The binder studied here covers a patch of bacterial acylphosphatase formed by two loops and the neighboring face of a helix, a surface that mixes exposed backbone with hydrophobic and charged side chains.

Target sequence: MEMYQSHLIVSGRVQGVFYRASCQDVAVKYGLNGWVKNLSTGDVEVLVQGEKEQIEKLIEWCKKGPPNAKVSDVKIEWQEMSEEINGFSVR

The binder is a 117-residue nanobody, starting as: QVQLVESGGGLVQAGDSLRLSCAASGRRVIFLIMGWFRQAPGKERERVASIYSADGSTDYADSVKGRFTISRDNAKRTLYLQMNTLKPEDTAVYYCAAEDYYGNDYWGQGTQVTVSS

Structure prediction before any mutation:
Amino acid sequence: MEMYQSHLIVSGRVQGVFYRASCQDVAVKYGLNGWVKNLSTGDVEVLVQGEKEQIEKLIEWCKKGPPNAKVSDVKIEWQEMSEEINGFSVR
Amino acid sequence: QVQLVESGGGLVQAGDSLRLSCAASGRRVIFLIMGWFRQAPGKERERVASIYSADGSTDYADSVKGRFTISRDNAKRTLYLQMNTLKPEDTAVYYCAAEDYYGNDYWGQGTQVTVSS
């Protein structure tokens, strides 16, 4: 099993729409580790670790977001693995 | 410090109605959005309905449109979910949730709704 890491910046109407809770639910479903948080810019930041195909599924979800969200952009940066994270948290 | 407490769940028959309530207590926090989520056994938690504080606009999952109505009473700090024409597929634990302007989430412990055929 090969582990990957991706860093996402999600822009649009993405705060105050239950984005982080929904993102956590999806990440857990796909067996992914990492975290999601609100940024002071109004964006949502995600760091995710796991199998590449499962990360790609989370990324596709992030482009849509929960029903109340209006996602305008998802910036994706694939990175070298940092320290392994247990679980997927809302920060 | 902030608590959301659901009530109104129970066992009903298909076609019946139920009204869920969610009372906010403790420290007075201004919520940006409030909503109802549900989780059936073996399924992912899903959003049922939400309401924005600023303009009162609402949104619903497709599976409940036309049957469920979210509303709130600001004076009582209470959120409601009127569930009409209940189906066995609506069986789930229903959770009240809210998000404040600082990004904090608040969740209730849930109330069971069981719809028998």

Both chains are numbered sequentially, without antibody numbering. The target's Gly16, Val17 and Phe18 lie in one loop, Pro67 and Asn68 in the other, and Arg20, Ala21 and Asp25 on the helix. Every substitution is in the binder, and each variant is compared with its parent, the best design so far. Structures and binding changes alike are computed, not measured, with outcomes reflecting how a prediction model scores each interface.

## Aromatics in CDR1 and CDR3

What does L32Y/E99F do?

Result: The predicted effect is negative, and the model cannot place the binder confidently. In the parent, Leu32 rests against the target's Gly16, while Glu99 hydrogen-bonds to the backbone of Gly16 and Phe18 and forms a salt bridge with Arg20. Phenylalanine can make neither polar interaction, a plausible cause, though Tyr32 may contribute.

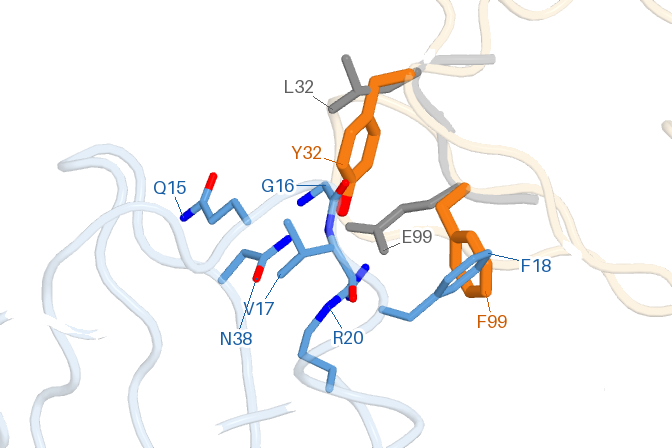
L32Y/E99F on the parent's pose near target Gly16, Phe18 and Arg20, with old side chains gray, new ones orange and target residues blue. The close-ups each come from a single predicted structure, whose polar contacts are dashed; the description keeps to bonds found in a majority of the models.

## Positions 59 and 103

How does D59Q/G103E fare?

Result: It is inferior by the score, with no reliable binding arrangement. The parent's Asp59, in CDR2, only grazes the target's Pro67 and Asn68. Gly103, in CDR3, hydrogen-bonds through its backbone to the target's Arg20. A long acidic side chain could disturb that fit, but the two effects cannot be separated.

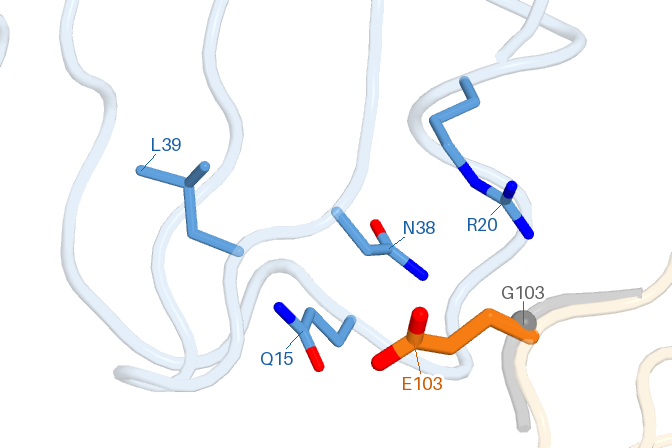
G103E on the parent's pose, beside target Arg20 and Asn38.

## Leucine in CDR3

What happens with D105L?

Result: The modelled interface improves greatly, and this variant becomes the parent. Asp105 formed a salt bridge with the target's Arg20, whereas leucine nestles against Phe18, Ala21 and Val90. Covering this hydrophobic patch appears to be worth more here than the charge pair, perhaps because the binder's Glu99 still engages Arg20.

Elsewhere, the binder's Arg45 gains a hydrogen bond to Gln24 and Asp59 settles against Pro67, while Tyr52 draws away from Val17 and Asn68.

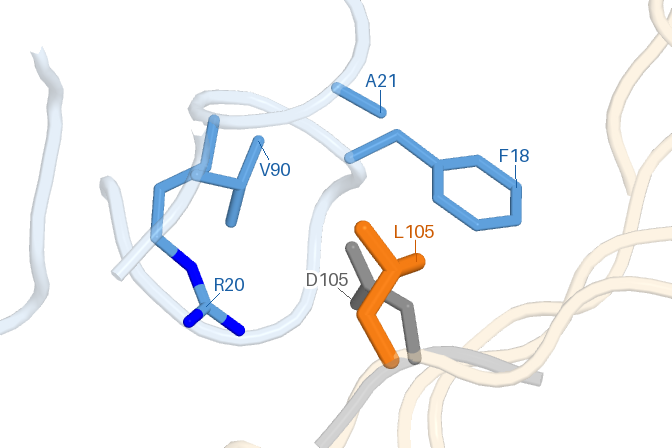
D105L among target Phe18, Arg20, Ala21 and Val90.

## A hydroxyl in CDR2

Does A54S matter?

Result: It is predicted to be tolerated, with essentially no change, and the parent stays. Neither alanine nor serine keeps a consistent contact with the target. The binder's Tyr52 regains Val17 and Asn68 while Leu105 loses Ala21, shifts that bring no net gain.

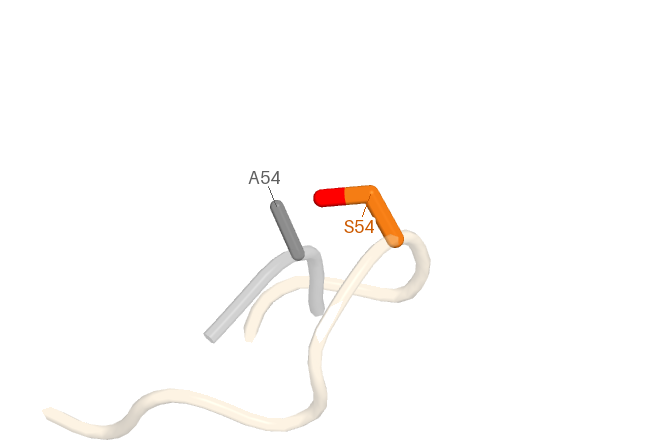
A54S, with no target residue close enough to draw.

## Histidine and asparagine

What follows from Y52H/E99N?

Result: The modelled interface deteriorates sharply, and the binder's placement becomes uncertain. In this parent, Tyr52 in CDR2 only brushes the target, while Glu99 ties together Gly16, Phe18 and Arg20. Asparagine is shorter and uncharged, so it cannot keep the salt bridge and may not reach the backbone. That makes E99N the likelier cause, although it is not tested alone.

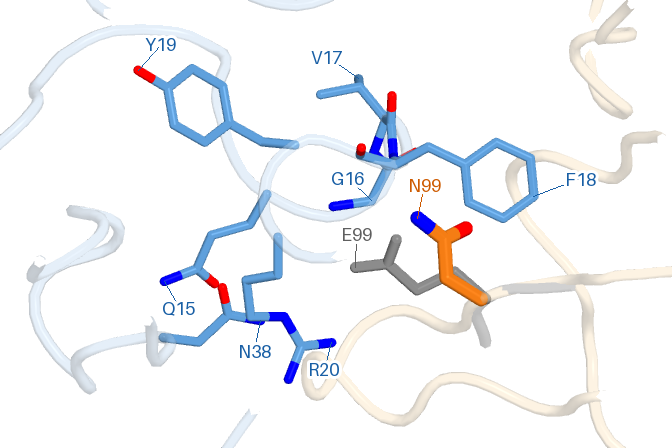
E99N on the parent's pose, facing target Gly16, Phe18 and Arg20.

## A methyl and an amide

How does G35A/D59N compare?

Result: The pair is inferior by the score. Ala35, in CDR1, meets the target's Phe18, which glycine hardly reached, and Asn59 leans on Asn68 instead of Pro67. The binder gains a Glu44 salt bridge to Lys29 and a Tyr52 hydrogen bond to Gly16, but loses contacts from Ile33 to Val17, Ser50 to Phe18 and Arg45 to Gln24. The added methyl may displace its neighbors, though either substitution could be responsible.

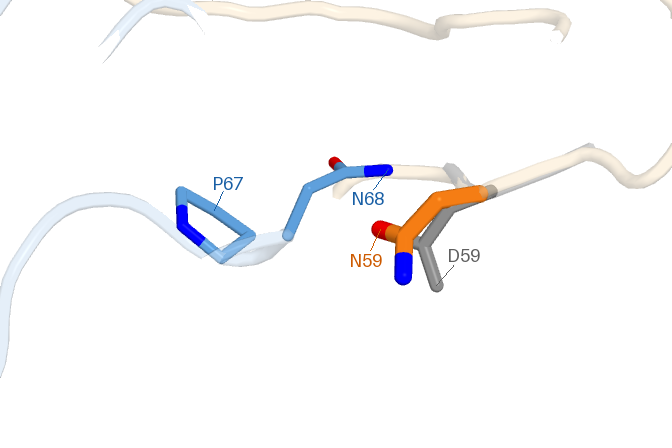
D59N beside target Pro67 and Asn68, with the parent laid onto the variant's pose.

## Isoleucine at 59

What does D59I do on its own?

Result: The predicted effect is negative. Isoleucine keeps aspartate's contact with the target's Pro67 and adds one with Asn68, so the contacts do not explain the decline. This edge of the site may prefer a small, charged side chain.

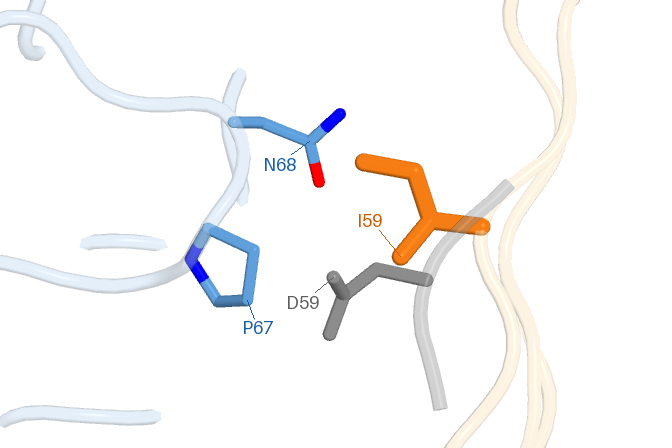
D59I next to target Pro67 and Asn68.

## Serine and proline

What comes of G35S/S50P?

Result: The combination is predicted to be severely damaging, and no dependable pose emerges. In the parent, Gly35 lies just within reach of the target's Phe18, while Ser50, in CDR2, touches that ring and hydrogen-bonds to Asn68. Proline could distort the binder's backbone, and serine at 35 could crowd the ring.

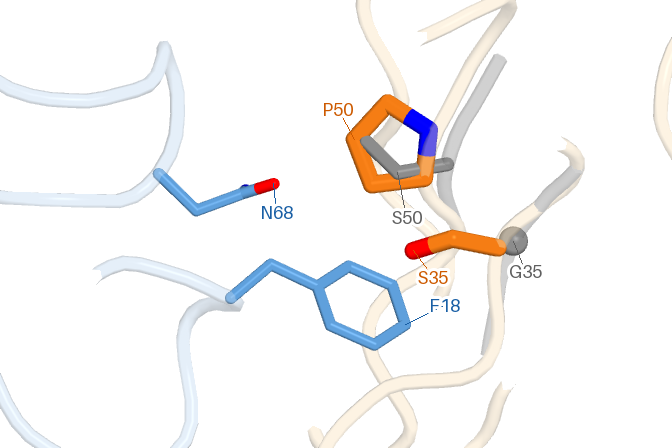
G35S/S50P on the parent's pose, near target Phe18 and Asn68.

## A charge at 97

How does the interface respond to A97E?

Result: It deteriorates steeply in the model, which no longer settles on a pose. Ala97, at the base of CDR3, sits against the target's Phe18. Glutamate probably forces both bulk and charge into a snug, nonpolar space.

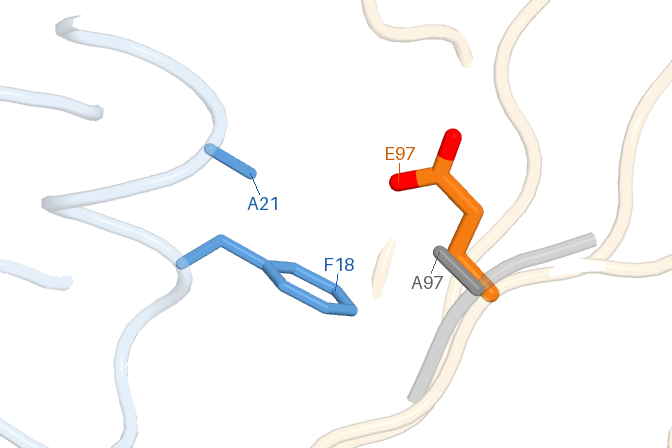
A97E near target Phe18 and Ala21.

## Smaller residues at 28 and 50

What is the effect of R28T/S50A?

Result: The variant is superior by the score, and both substitutions carry forward. Position 28, in CDR1, has no lasting target contact before or after. Ala50 gives up serine's hydrogen bond to the target's Asn68 but stays against Phe18.

The binder's framework Arg47 now touches Phe18 and hydrogen-bonds to the Val17 backbone, and Tyr52 reaches Val17, although Leu105 loses Ala21. A nonpolar methyl may suit the ring better than a hydroxyl, but S50A is not tested alone.

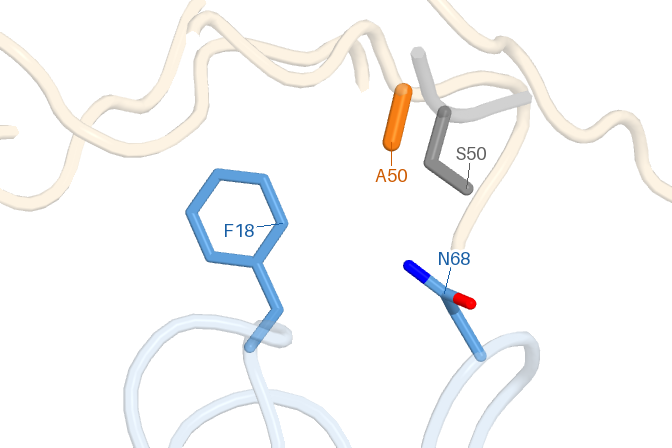
S50A with target Phe18 and Asn68.

## Glutamine at 50

What about A50Q?

Result: The predicted effect is strongly negative. Glutamine still touches the target's Phe18, but the binder's Arg47 loses its hold on Val17 and Phe18. Tyr52 exchanges its Val17 contact for a hydrogen bond to the Gly16 backbone. The longer side chain seems to take up room its neighbors need.

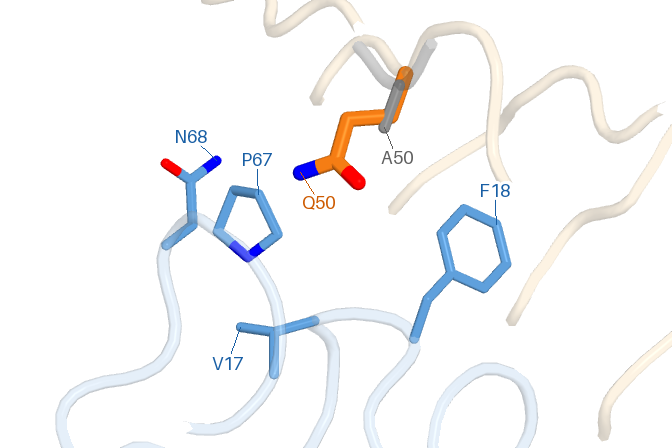
A50Q among target Val17, Phe18, Pro67 and Asn68.

## Aromatics at 33 and 97

How does I33F/A97Y turn out?

Result: It is far inferior by the score, with no trustworthy placement. The parent's Ile33, in CDR1, lies against the target's Val17 and Phe18, and Ala97 also borders Phe18. Two new rings probably overfill the space, consistent with the result for glutamate at 97.

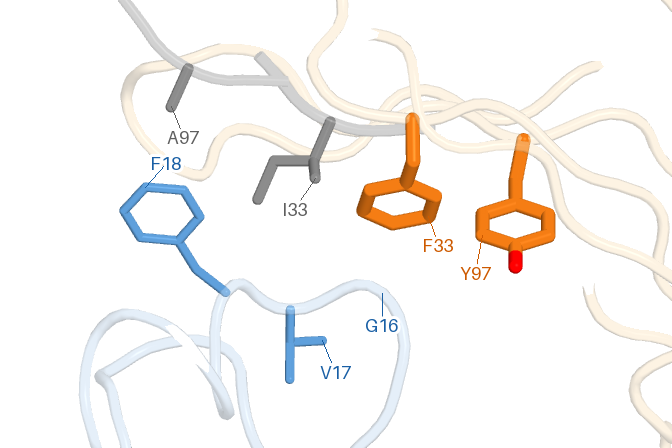
I33F/A97Y around target Gly16, Val17 and Phe18.

## Glycine and histidine

What changes with L32G/Y52H?

Result: The predicted effect is neutral, so the parent is retained. Gly32 gives up leucine's contact with the target's Gly16. His52 touches Val17 and Asn68 as tyrosine did, but hydrogen-bonds to Asn68 instead of the Pro67 backbone. The binder's Asp59 also gains a hydrogen bond to Asn68. Histidine is acceptable in this setting, which adds to the suspicion that E99N drove the earlier decline.

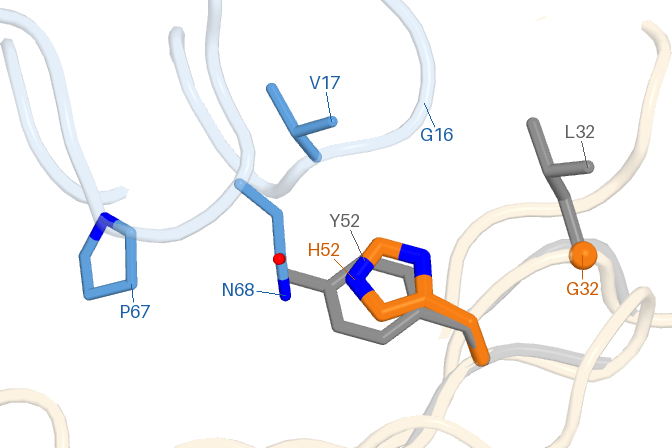
L32G/Y52H near target Gly16, Val17, Pro67 and Asn68.

## Leucine at 59

Where does D59L lead?

Result: It is predicted to be highly damaging, and the binding arrangement becomes uncertain. Aspartate rested against the target's Pro67. As with isoleucine, replacing its charge with a hydrophobic group may be unfavorable, though the contacts do not show why leucine costs so much.

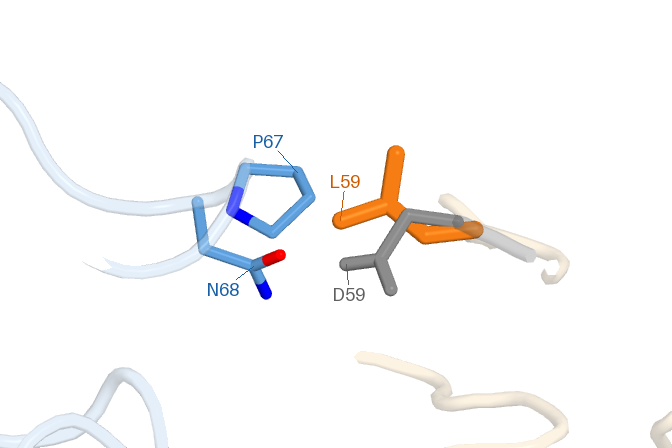
D59L beside target Pro67 and Asn68.

## Two tyrosines to leucine

What does Y52L/Y101L bring?

Result: The pair is predicted to be advantageous and joins the parent. Leu52 stays against the target's Asn68 but gives up tyrosine's Val17 contact and its hydrogen bond to the Pro67 backbone. Position 101, in CDR3, makes no persistent target contact with either residue.

Meanwhile, the binder's Asp59 gains a hydrogen bond to Asn68, and Glu99 fits against Gly16. Less bulk may let these neighbors settle, but neither substitution can be credited individually.

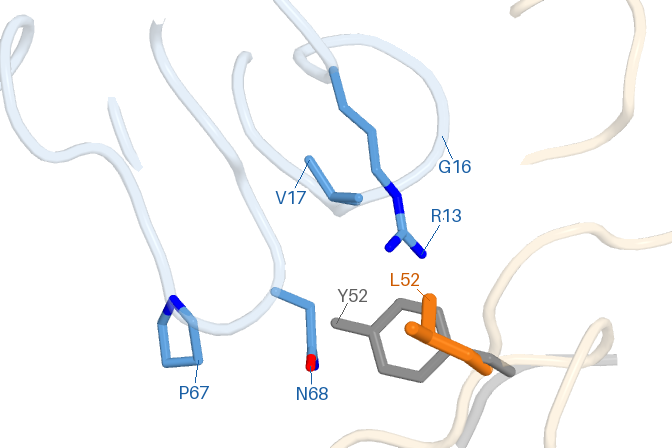
Y52L near target Val17, Pro67 and Asn68.

## Polar residues in CDR3

How does G103S/L105D perform?

Result: The modelled interface holds about level, and the parent stays. Ser103 keeps the backbone hydrogen bond to the target's Arg20 and adds contact and a hydrogen bond with Asn38. Asp105 loses leucine's contact with Phe18 and only skims Arg20 and Val90. The binder's Glu99 loses its Arg20 salt bridge and its fit against Gly16, while Arg45 gains a hydrogen bond to the Ala21 backbone.

Given the large predicted gain from D105L, this is surprising. Serine may compensate, or leucine may matter less in this parent.

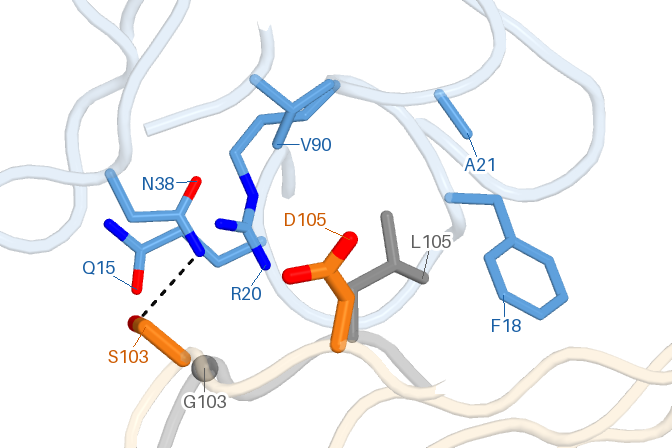
G103S/L105D with target Phe18, Arg20, Asn38 and Val90.

## Phenylalanine at 59

What is the outcome of D59F?

Result: The predicted effect is negative. The ring touches the target's Pro67 and Asn68 but cannot make aspartate's hydrogen bond to Asn68. The binder's Arg47 shifts to Asn68, abandoning Val17, Phe18 and Pro67. Aspartate's charge may help hold that arginine in place.

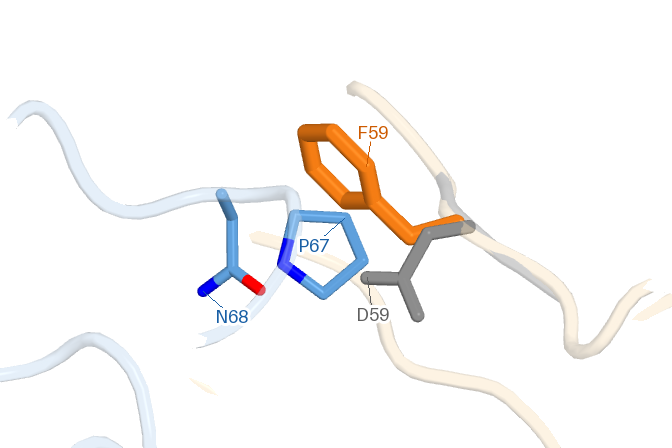
D59F against target Pro67 and Asn68.

## What this target wants

The best design carries R28T/S50A/Y52L/Y101L/D105L. It is far superior to the start by the score, and its interface is predicted with confidence.

Final sequence: QVQLVESGGGLVQAGDSLRLSCAASGRTVIFLIMGWFRQAPGKERERVAAILSADGSTDYADSVKGRFTISRDNAKRTLYLQMNTLKPEDTAVYYCAAEDLYGNLYWGQGTQVTVSS

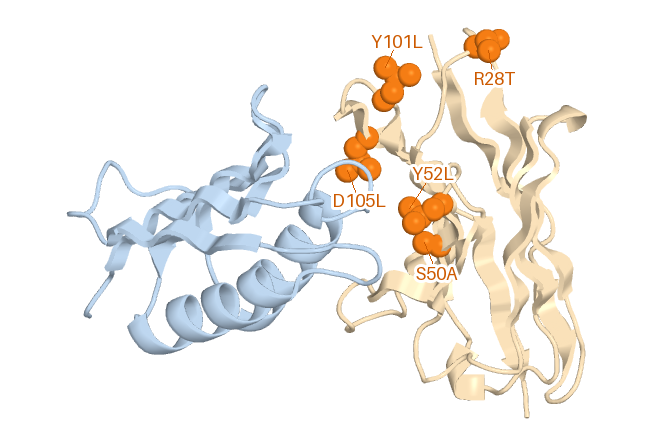
The final complex, with the target pale blue, the binder pale orange and side chains that differ from the start as orange spheres.

The predictions favor a close, largely nonpolar fit around the target's Phe18, supplied by the binder's Ile33, Phe37, Ala50, Ala97 and Leu105. Positions 35, 50 and 97 appear to need small side chains. Leucine at 105 gives the clearest single gain, although aspartate is tolerated alongside Ser103 in the final background.

Around that center, the predictions favor keeping the binder's polar contacts: Glu99 with the target's Arg20 and loop backbone, the backbone of 103 with Arg20, Arg47 with the Val17 backbone, and Asp59 with Asn68. Framework Arg45, never varied, reaches Gln24 and Asp25 on the helix. Position 52 is more permissive, accommodating tyrosine, histidine or leucine in suitable combinations.

The predictions disfavor added bulk or charge beside the target's Phe18, and every variant that replaces the binder's Asp59 or Glu99 scores lower, even when the new side chain touches more of the target.